# Reading a nanobody interface on an exocyst complex component

The surface this nanobody covers is a helical patch on an exocyst complex component from Lachnellula. One helical stretch presents acidic side chains beside a small hydrophobic area, and a second, later in the sequence, mixes acidic and basic residues.

The target sequence: MLIEVDGKQQNLRWVESQVDELDINIAFQRFESAVQEVEKLNNLAKSLKSNVVAQDFITFKADERALKLAGLITRELVDTHNELKKTERNVGWLAKLGFEDRAREAYLEARGNTIRKRSRQCIFEGDLKQYIWELSFVYFTIIRNTVSTFQACFPPLLMSACVKWAKEQVDSFNMILARQLSGTERGGQVWMGCMDQAKEHSRMLAEVGLDFKSLIGQDGGSIEQQAQDGPVGLGFM

The starting nanobody (VHH): QVQLQESGGGLVQAGGSLRLSCAVSGITFSSFRIYWYRQAPGKQRELVAIITSSGKTAYADSAKGRFTISRDNTKNTVYLQMDNLKPEDTAVYYCNASRFWPDYWGQGTQVTVSS

The two are predicted to dock like this:
């Protein structure tokens, strides 16, 4: 099999040598080099439109390795999700490989898991207002930091997914808030104090362009107000 | 049935040398990439060296200049020559054979480097 690369004829052994270099870079987790090699193979395959056998061979080799490489980079993204520069780098590599949706999903899931982990570390010690203060601080600090990092690392067209994620976290917070306040008089001093603290913490989201203050304490599933295609959640909530 | 058997480990003084072997059966040896990994107590397994099916080699930074990987396709065997050994090289060494990702592992051979 002969192919033209940069004005030179190359054989199958040359193609295999390029794939070997990619495999070495993947094995040593040299992600920048490995991503560049995948991009080179993909560009080479696109340039071989008159040689379908060579194109298919190279595409198959590149696709298998891109999938493995994306798995490794996604693990790094999840392991370092709290570091802006590493997040930016990992997301950029995944985008170049064609796995930007996977990066978004994995990043937001890791951030949500962090909220749940940190919220479980908040301990009730007899003061409900202090407990709610701590819980709301955890939720809104991590939501704010997540949205800020997402704005820096992902294209604007994906922001709707980030906003949806943020609303889901507030829905989770509201469920906990309702449970913790169930033994208090609605509108009473304790209830109002907890609600005021949570609303005050929600103001952090203004730093990232979100106003969720009116959502605090609400049922996150106002489905009858949002549905247009028929009954969703009617009487079964 | 695929079998990978490491040998050549043991106790050696710092600055000494060892030669590890990995005998492979049950696969078309010449078409596989062969890896040497090591795992020290309490640490994660790390890649030390690779030799591709075409004979290209690469090494971890900690091994460059001291370790040499080679293969003999007529004997279905991979070697790791380890020179100028240091106490931090103490680990269980594993060989691995793969076409795309690690598929087959040996049971490991202990290397202990005393100061």

Residues are numbered sequentially along each chain, so the nanobody numbers do not follow an antibody numbering scheme. Nothing here comes from experiment: the structures and the effects on binding are all computational predictions.

In the starting model, the binder's CDR2 lies along the first stretch. Its Thr52 and Ser54 hydrogen bond to target Asp20, its Lys56 forms a salt bridge with target Glu21, and its Ile50 and Ala58 rest against target Ile24 and Phe28. Binder Tyr35 and framework Leu47 cover target Ala27, with Leu47 also reaching Phe28. Arg33 in CDR1 pairs with target Asp23, and Phe100 in CDR3 leans on target Glu64.

All mutations are in the binder. Each mutant is built on the baseline, meaning the best design so far, and is compared with it.

## CDR1 and CDR2 along the acidic helix

S30R/I34L gives a predicted gain and becomes the baseline. Neither CDR1 position holds a steady contact with the target before or after the change, and the only difference at the interface is that binder Ile50 stops touching target Phe28. The contacts do not explain the gain, and neither mutation can be credited separately.

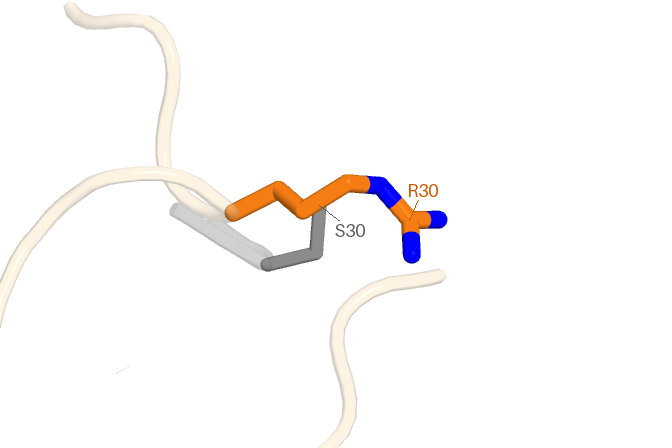
Close-up of S30R, with the old side chain gray and the new one orange; target residues are blue in close-ups, but none is near enough to appear here. Each close-up shows one of several predicted models, with close polar atoms joined by dashes; the text follows the consensus of the predictions, so the two can differ.

With S54H/A58W, predicted affinity falls sharply. In the baseline, binder Ser54 hydrogen bonds to target Asp20 and binder Ala58 sits against target Ile24. The mutant cannot be placed reliably on the target, so there are no new contacts to inspect. Both mutations put a ring where a small side chain meets the helix, which makes crowding a reasonable guess, though this pair cannot tell us where.

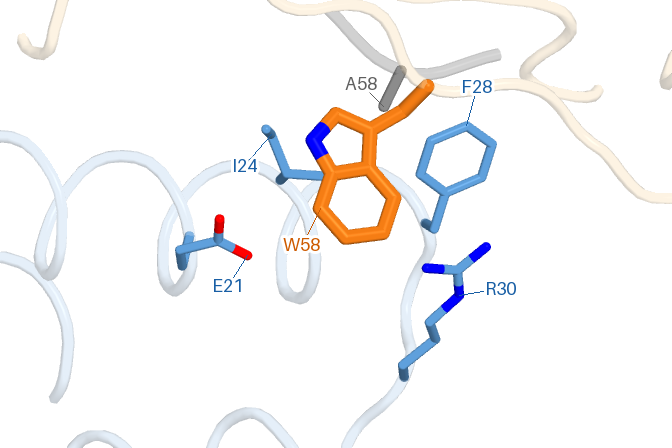
The A58W mutation beside target Glu21, Ile24, Phe28 and Arg30.

R33E/I50Y produces a large predicted loss. Binder Arg33 normally forms a salt bridge with target Asp23, and binder Ile50 lies on target Ile24; after the change, no dependable binding orientation emerges. Glutamate would bring a negative charge toward that aspartate, while tyrosine would need more room than isoleucine and a partner for its hydroxyl. Either could be responsible.

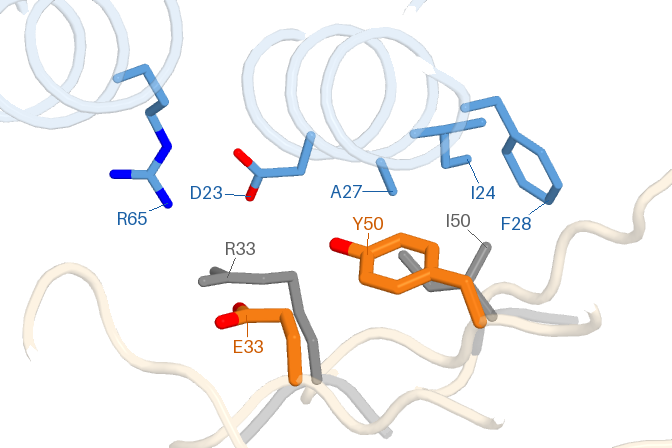
R33E and I50Y, shown with target Asp23, Ile24, Ala27, Phe28 and Arg65.

## The CDR3 loop

W101L raises predicted affinity and is carried forward along with S30R/I34L. Neither tryptophan nor leucine at this position keeps a lasting contact with the target, but nearby binder Asp103 gains a salt bridge with target Lys68. The effect therefore looks indirect: removing the bulky indole may let CDR3 settle differently against the target. It pays to check the neighbors of a mutated residue as well as the residue itself.

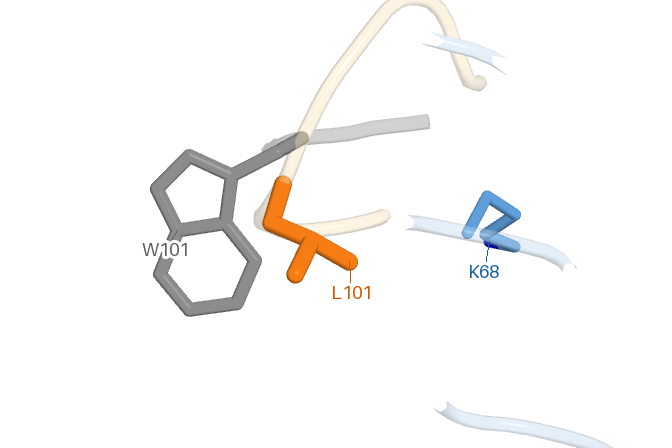
W101L near target Lys68, with the old binder superimposed on the new pose.

## CDR2 and the base of CDR3

For I50W/T57A, the result is a large predicted loss. Baseline Ile50 is seated against target Ile24, which binder Thr57 only grazes, and the mutant has no trustworthy bound model. Like tyrosine earlier, tryptophan may be too large for the space at position 50. That reading fits both mutants, but each carries a second mutation, so it remains an inference.

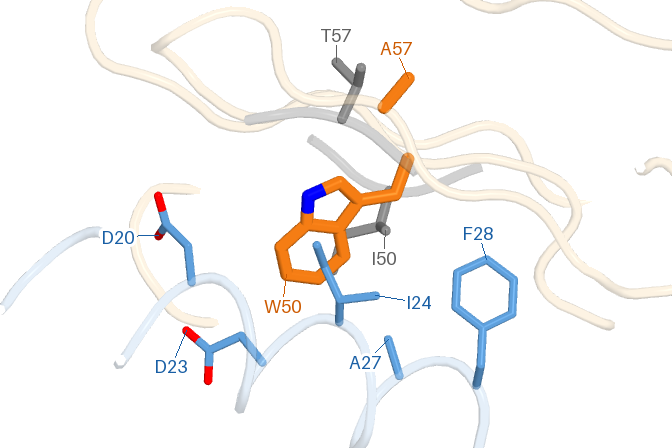
I50W and T57A with target Asp20, Asp23, Ile24, Ala27 and Phe28.

Predicted affinity falls steeply with S54P/S98V. Before the change, binder Ser54 donates a hydrogen bond to target Asp20 and binder Ser98 just brushes target Lys68. Afterward, the nanobody's placement is too uncertain to read. Proline removes the hydroxyl and restricts the CDR2 backbone, while valine puts a branched, nonpolar group near a charge. Both replacements of Ser54 accompany large losses, which suggests that its hydrogen bond matters, although neither is tested alone.

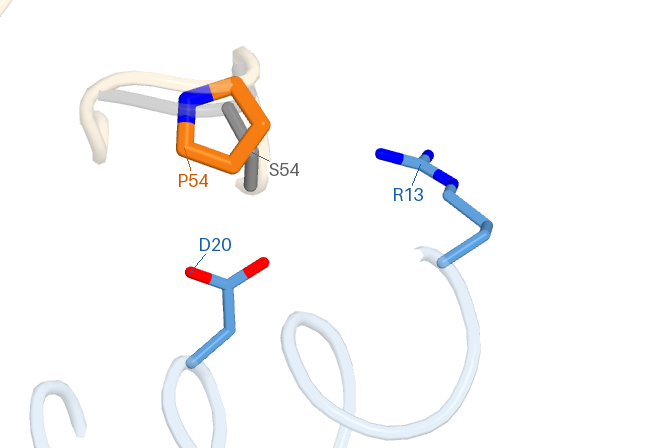
S54P with target Arg13 and Asp20, the mutant overlaid on the earlier design's pose.

T52R/S98D also brings a large predicted loss. Binder Thr52 hydrogen bonds to target Asp20 in the baseline, whereas Arg52 forms salt bridges with target Asp20 and Glu21 and lies against Ile24. The nanobody shifts as well. Its Arg33 gains a salt bridge with target Asp20 and moves away from target Arg65, and its Ile50 and Ala58 reach target Phe28.

Those contacts sound attractive, but the binder gives up the hydrogen bond from Ser54 to target Asp20 and the salt bridge from Lys56 to target Glu21, and its new Asp98 finds no steady partner. One interpretation is that the long arginine displaces a CDR2 arrangement that already fits well. New salt bridges have to be weighed against whatever they disturb.

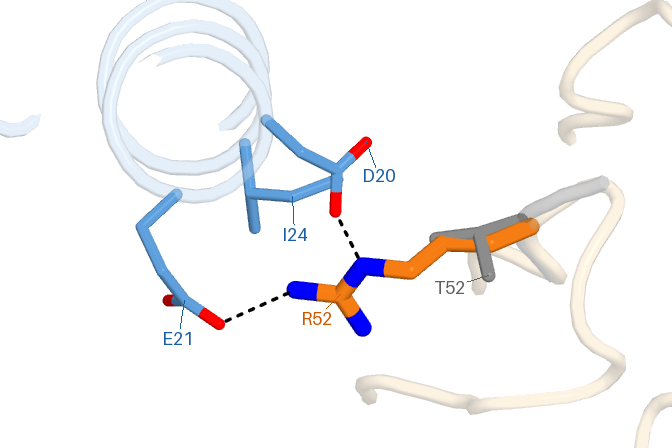
T52R among target Asp20, Glu21 and Ile24, with the old binder aligned to the new pose.

S53T/S98E yields a predicted gain, and both mutations join the baseline. Binder position 53 goes from no stable contact to a light touch on target Asp20. At position 98, serine's glancing contact with target Lys68 becomes a glutamate salt bridge. Binder Asp103 loses its own bridge to that lysine, while binder Phe100 now rests on target Arg65 and Lys68 as well as Glu64.

Glutamate is one methylene longer than aspartate, which may be why it reaches the lysine when Asp98 does not, though the aspartate is seen only in a shifted complex. The contacts make S98E the likelier contributor, but a share for S53T cannot be excluded.

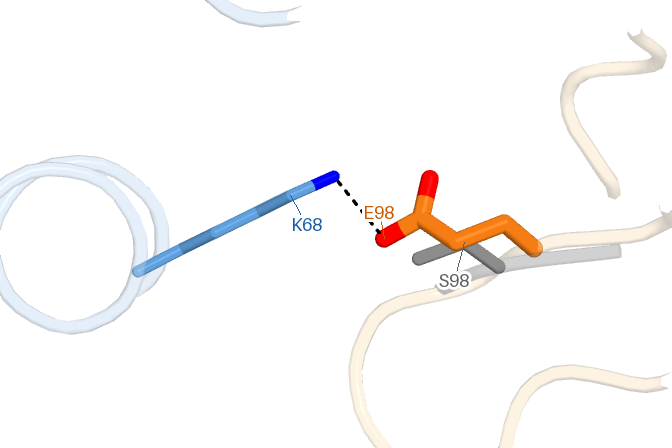
The S98E mutation and target Lys68.

## Binder Phe100, Arg33 and the charged residues opposite

T57I/F100L lowers predicted affinity. Binder Ile57 loses the faint contact that threonine makes with target Ile24. Binder Leu100 still touches target Glu64 and Lys68 but no longer covers Arg65. A flat phenyl ring can lie across the aliphatic stems of long charged side chains, and leucine probably covers them less well, although the change at position 57 may also cost something.

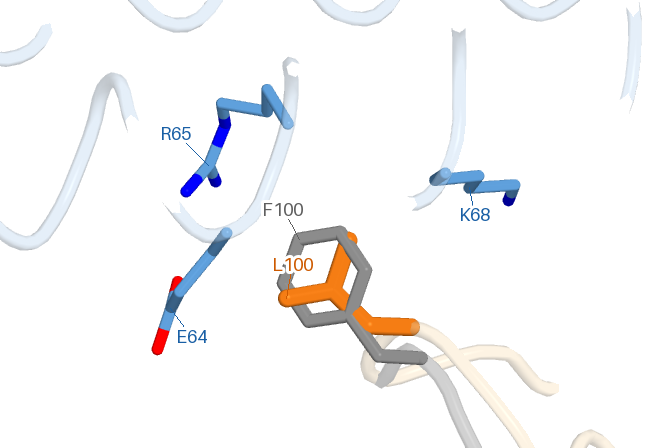
F100L against target Glu64, Arg65 and Lys68.

F100R leaves predicted affinity about level, so the baseline keeps phenylalanine. The arginine gives up packing against target Arg65 and Lys68, and instead lies on target Phe60 and Glu64, forming a salt bridge with the latter. This looks like an even trade of aromatic coverage for a charge pair and a different packing partner. Leucine, by comparison, loses contact without gaining any replacement.

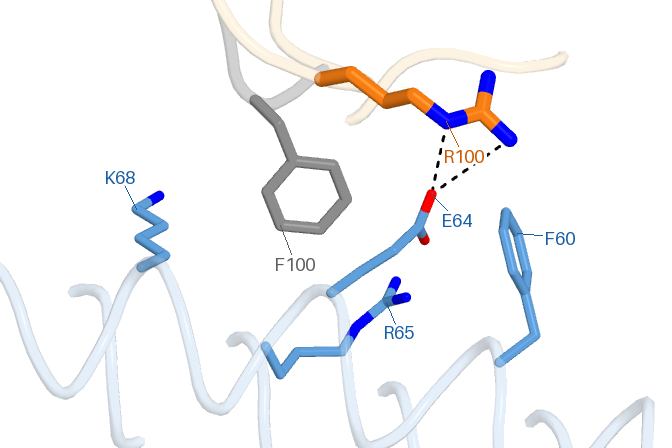
F100R with target Phe60, Glu64, Arg65 and Lys68.

R33I makes essentially no difference to predicted affinity and is not adopted. Binder Arg33 forms a salt bridge with target Asp23, but it also sits near the positive charges of target Arg65 and Lys68. Isoleucine stays in contact with the aspartate and sheds both the attraction and the repulsion, which plausibly cancel. So this salt bridge is dispensable in the model, however prominent it looks.

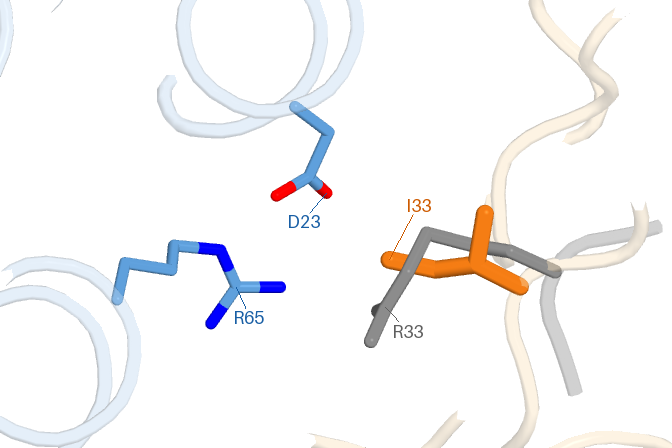
R33I alongside target Asp23 and Arg65.

## The hydrophobic patch and the surrounding loops

A58W on its own causes a large predicted loss. The methyl group of binder Ala58 sits against target Ile24, and with tryptophan there the complex has no reliable geometry. The simplest inference is that an indole cannot fit where the two proteins approach so closely. This mutation is also sufficient to account for the earlier S54H/A58W result, so that mutant says little about histidine at position 54 and the case for Ser54 becomes weaker.

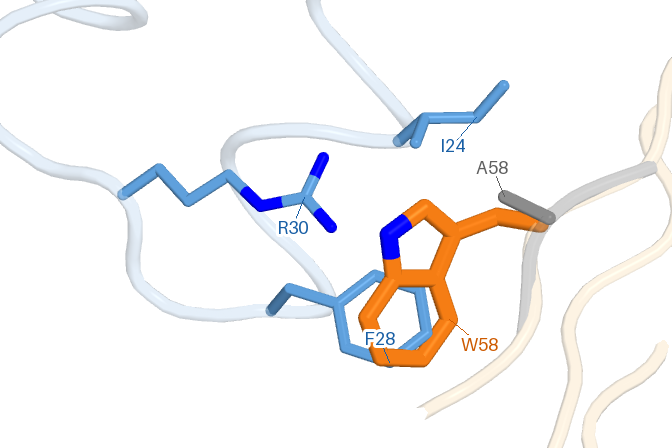
A58W with target Ile24, Phe28 and Arg30, the mutant placed on the earlier design's pose.

With T28I, predicted affinity is roughly unchanged, and threonine stays. This CDR1 position has no persistent contact with the target as either residue. Extra hydrophobic surface presumably earns nothing when there is no partner to bury it against.

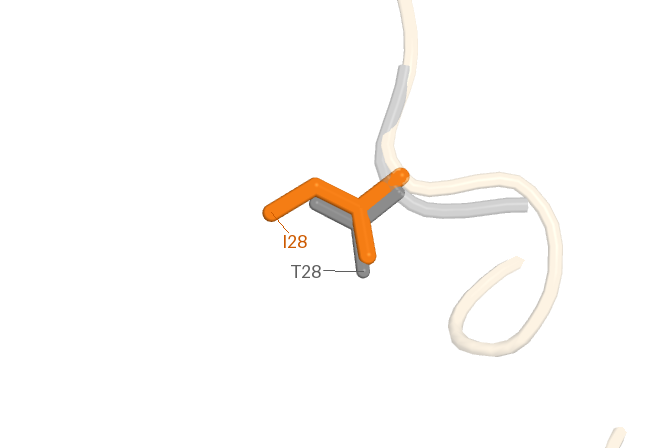
The T28I mutation, with no target residue close enough to draw.

R33K/Y59W comes out as a predicted loss. Binder Lys33 still touches target Asp23, but without the salt bridge, and its positive charge remains near target Arg65. Binder position 59 only skims target Phe28, whether it is tyrosine or tryptophan. Lysine may keep part of arginine's electrostatic cost without the benefit, which would fit the neutral result for uncharged isoleucine. An effect of the larger ring at position 59 is also possible.

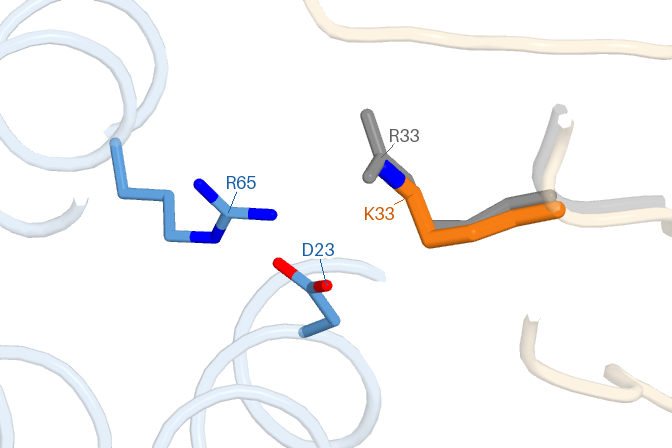
R33K shown with target Asp23 and Arg65.

Predicted affinity falls for Y35H/F100V. Binder Tyr35 packs against target Ala27, which the smaller histidine hardly reaches. Binder Val100 keeps contact with target Glu64 and Lys68 but loses Arg65, just as leucine does. The salt bridge from binder Lys56 to target Glu21 disappears too. Thinner packing at both mutated sites is a plausible cause, but their contributions cannot be separated.

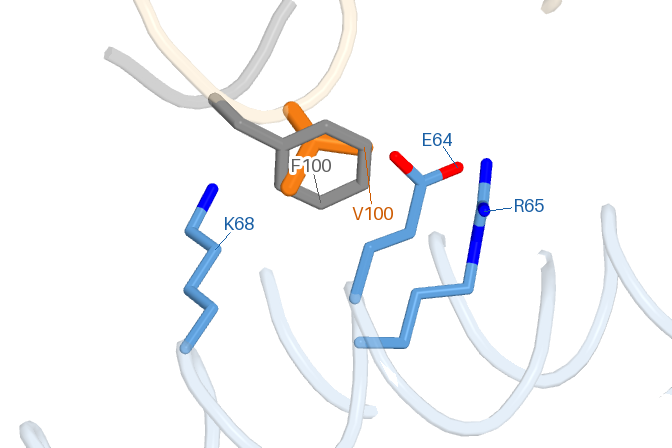
F100V next to target Glu64, Arg65 and Lys68.

D103E gives neither a clear predicted gain nor a clear loss, and the baseline stands. Binder position 103 has no steady target contact with either acid. Since binder Glu98 already pairs with target Lys68, a longer side chain here seems to have little to add.

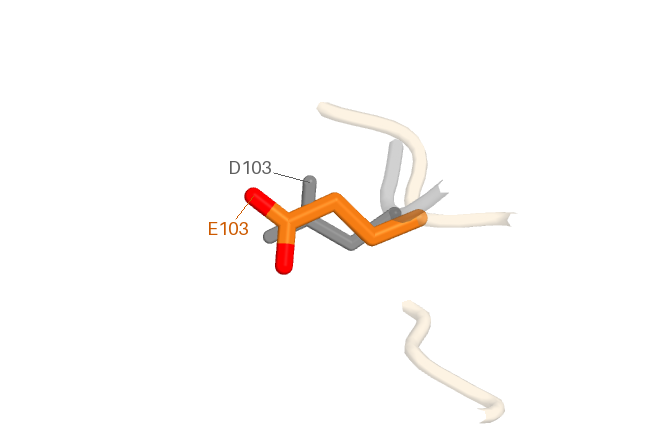
The D103E mutation, with no target residue within drawing distance.

## The whole interface

The best design carries S30R/I34L/S53T/S98E/W101L. It shows a large predicted gain over the starting nanobody, and its interface is modelled with moderate confidence.

Its sequence: QVQLQESGGGLVQAGGSLRLSCAVSGITFRSFRLYWYRQAPGKQRELVAIITTSGKTAYADSAKGRFTISRDNTKNTVYLQMDNLKPEDTAVYYCNAERFLPDYWGQGTQVTVSS

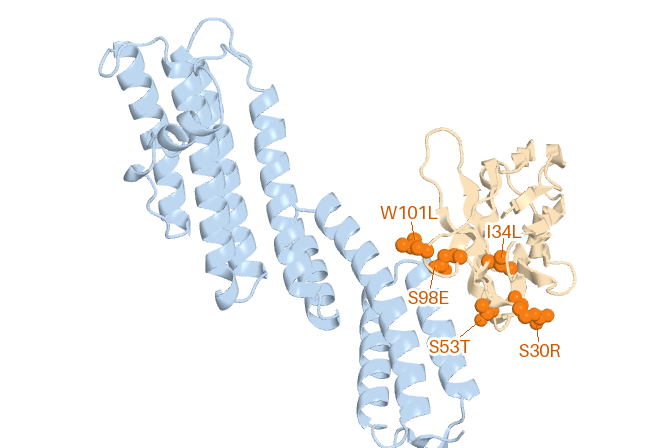
The whole final complex, with the target pale blue, the binder pale orange and the side chains that differ from the start as orange spheres.

Along the target's acidic helix, the predictions favor keeping the original CDR2 contacts: short hydroxyl side chains at binder positions 52 and 54 for target Asp20, and Lys56 for target Glu21. Over target Ile24, Ala27 and Phe28, they favor the close fit of binder Tyr35, Leu47, Ile50 and Ala58. Tryptophan at 58 is the clearest thing to avoid. Aromatics at 50, arginine at 52 and proline at 54 are also suspect, though each appears only alongside another mutation.

On the target's Glu64, Arg65 and Lys68, the predictions favor glutamate at binder position 98 to reach the lysine and phenylalanine at 100 to lie across the side chains, with leucine preferred over tropyophan at the neighboring position 101. Arginine does about as well at 100, whereas mutants with smaller aliphatic residues there fare worse. Binder position 33 faces both target Asp23 and nearby positive charges, and accepts either an arginine that completes the salt bridge or an uncharged isoleucine that simply packs. Overall, the modelled preference is for a binder that keeps its snug fit on the first helix and places charges where they reach a partner without shifting that fit.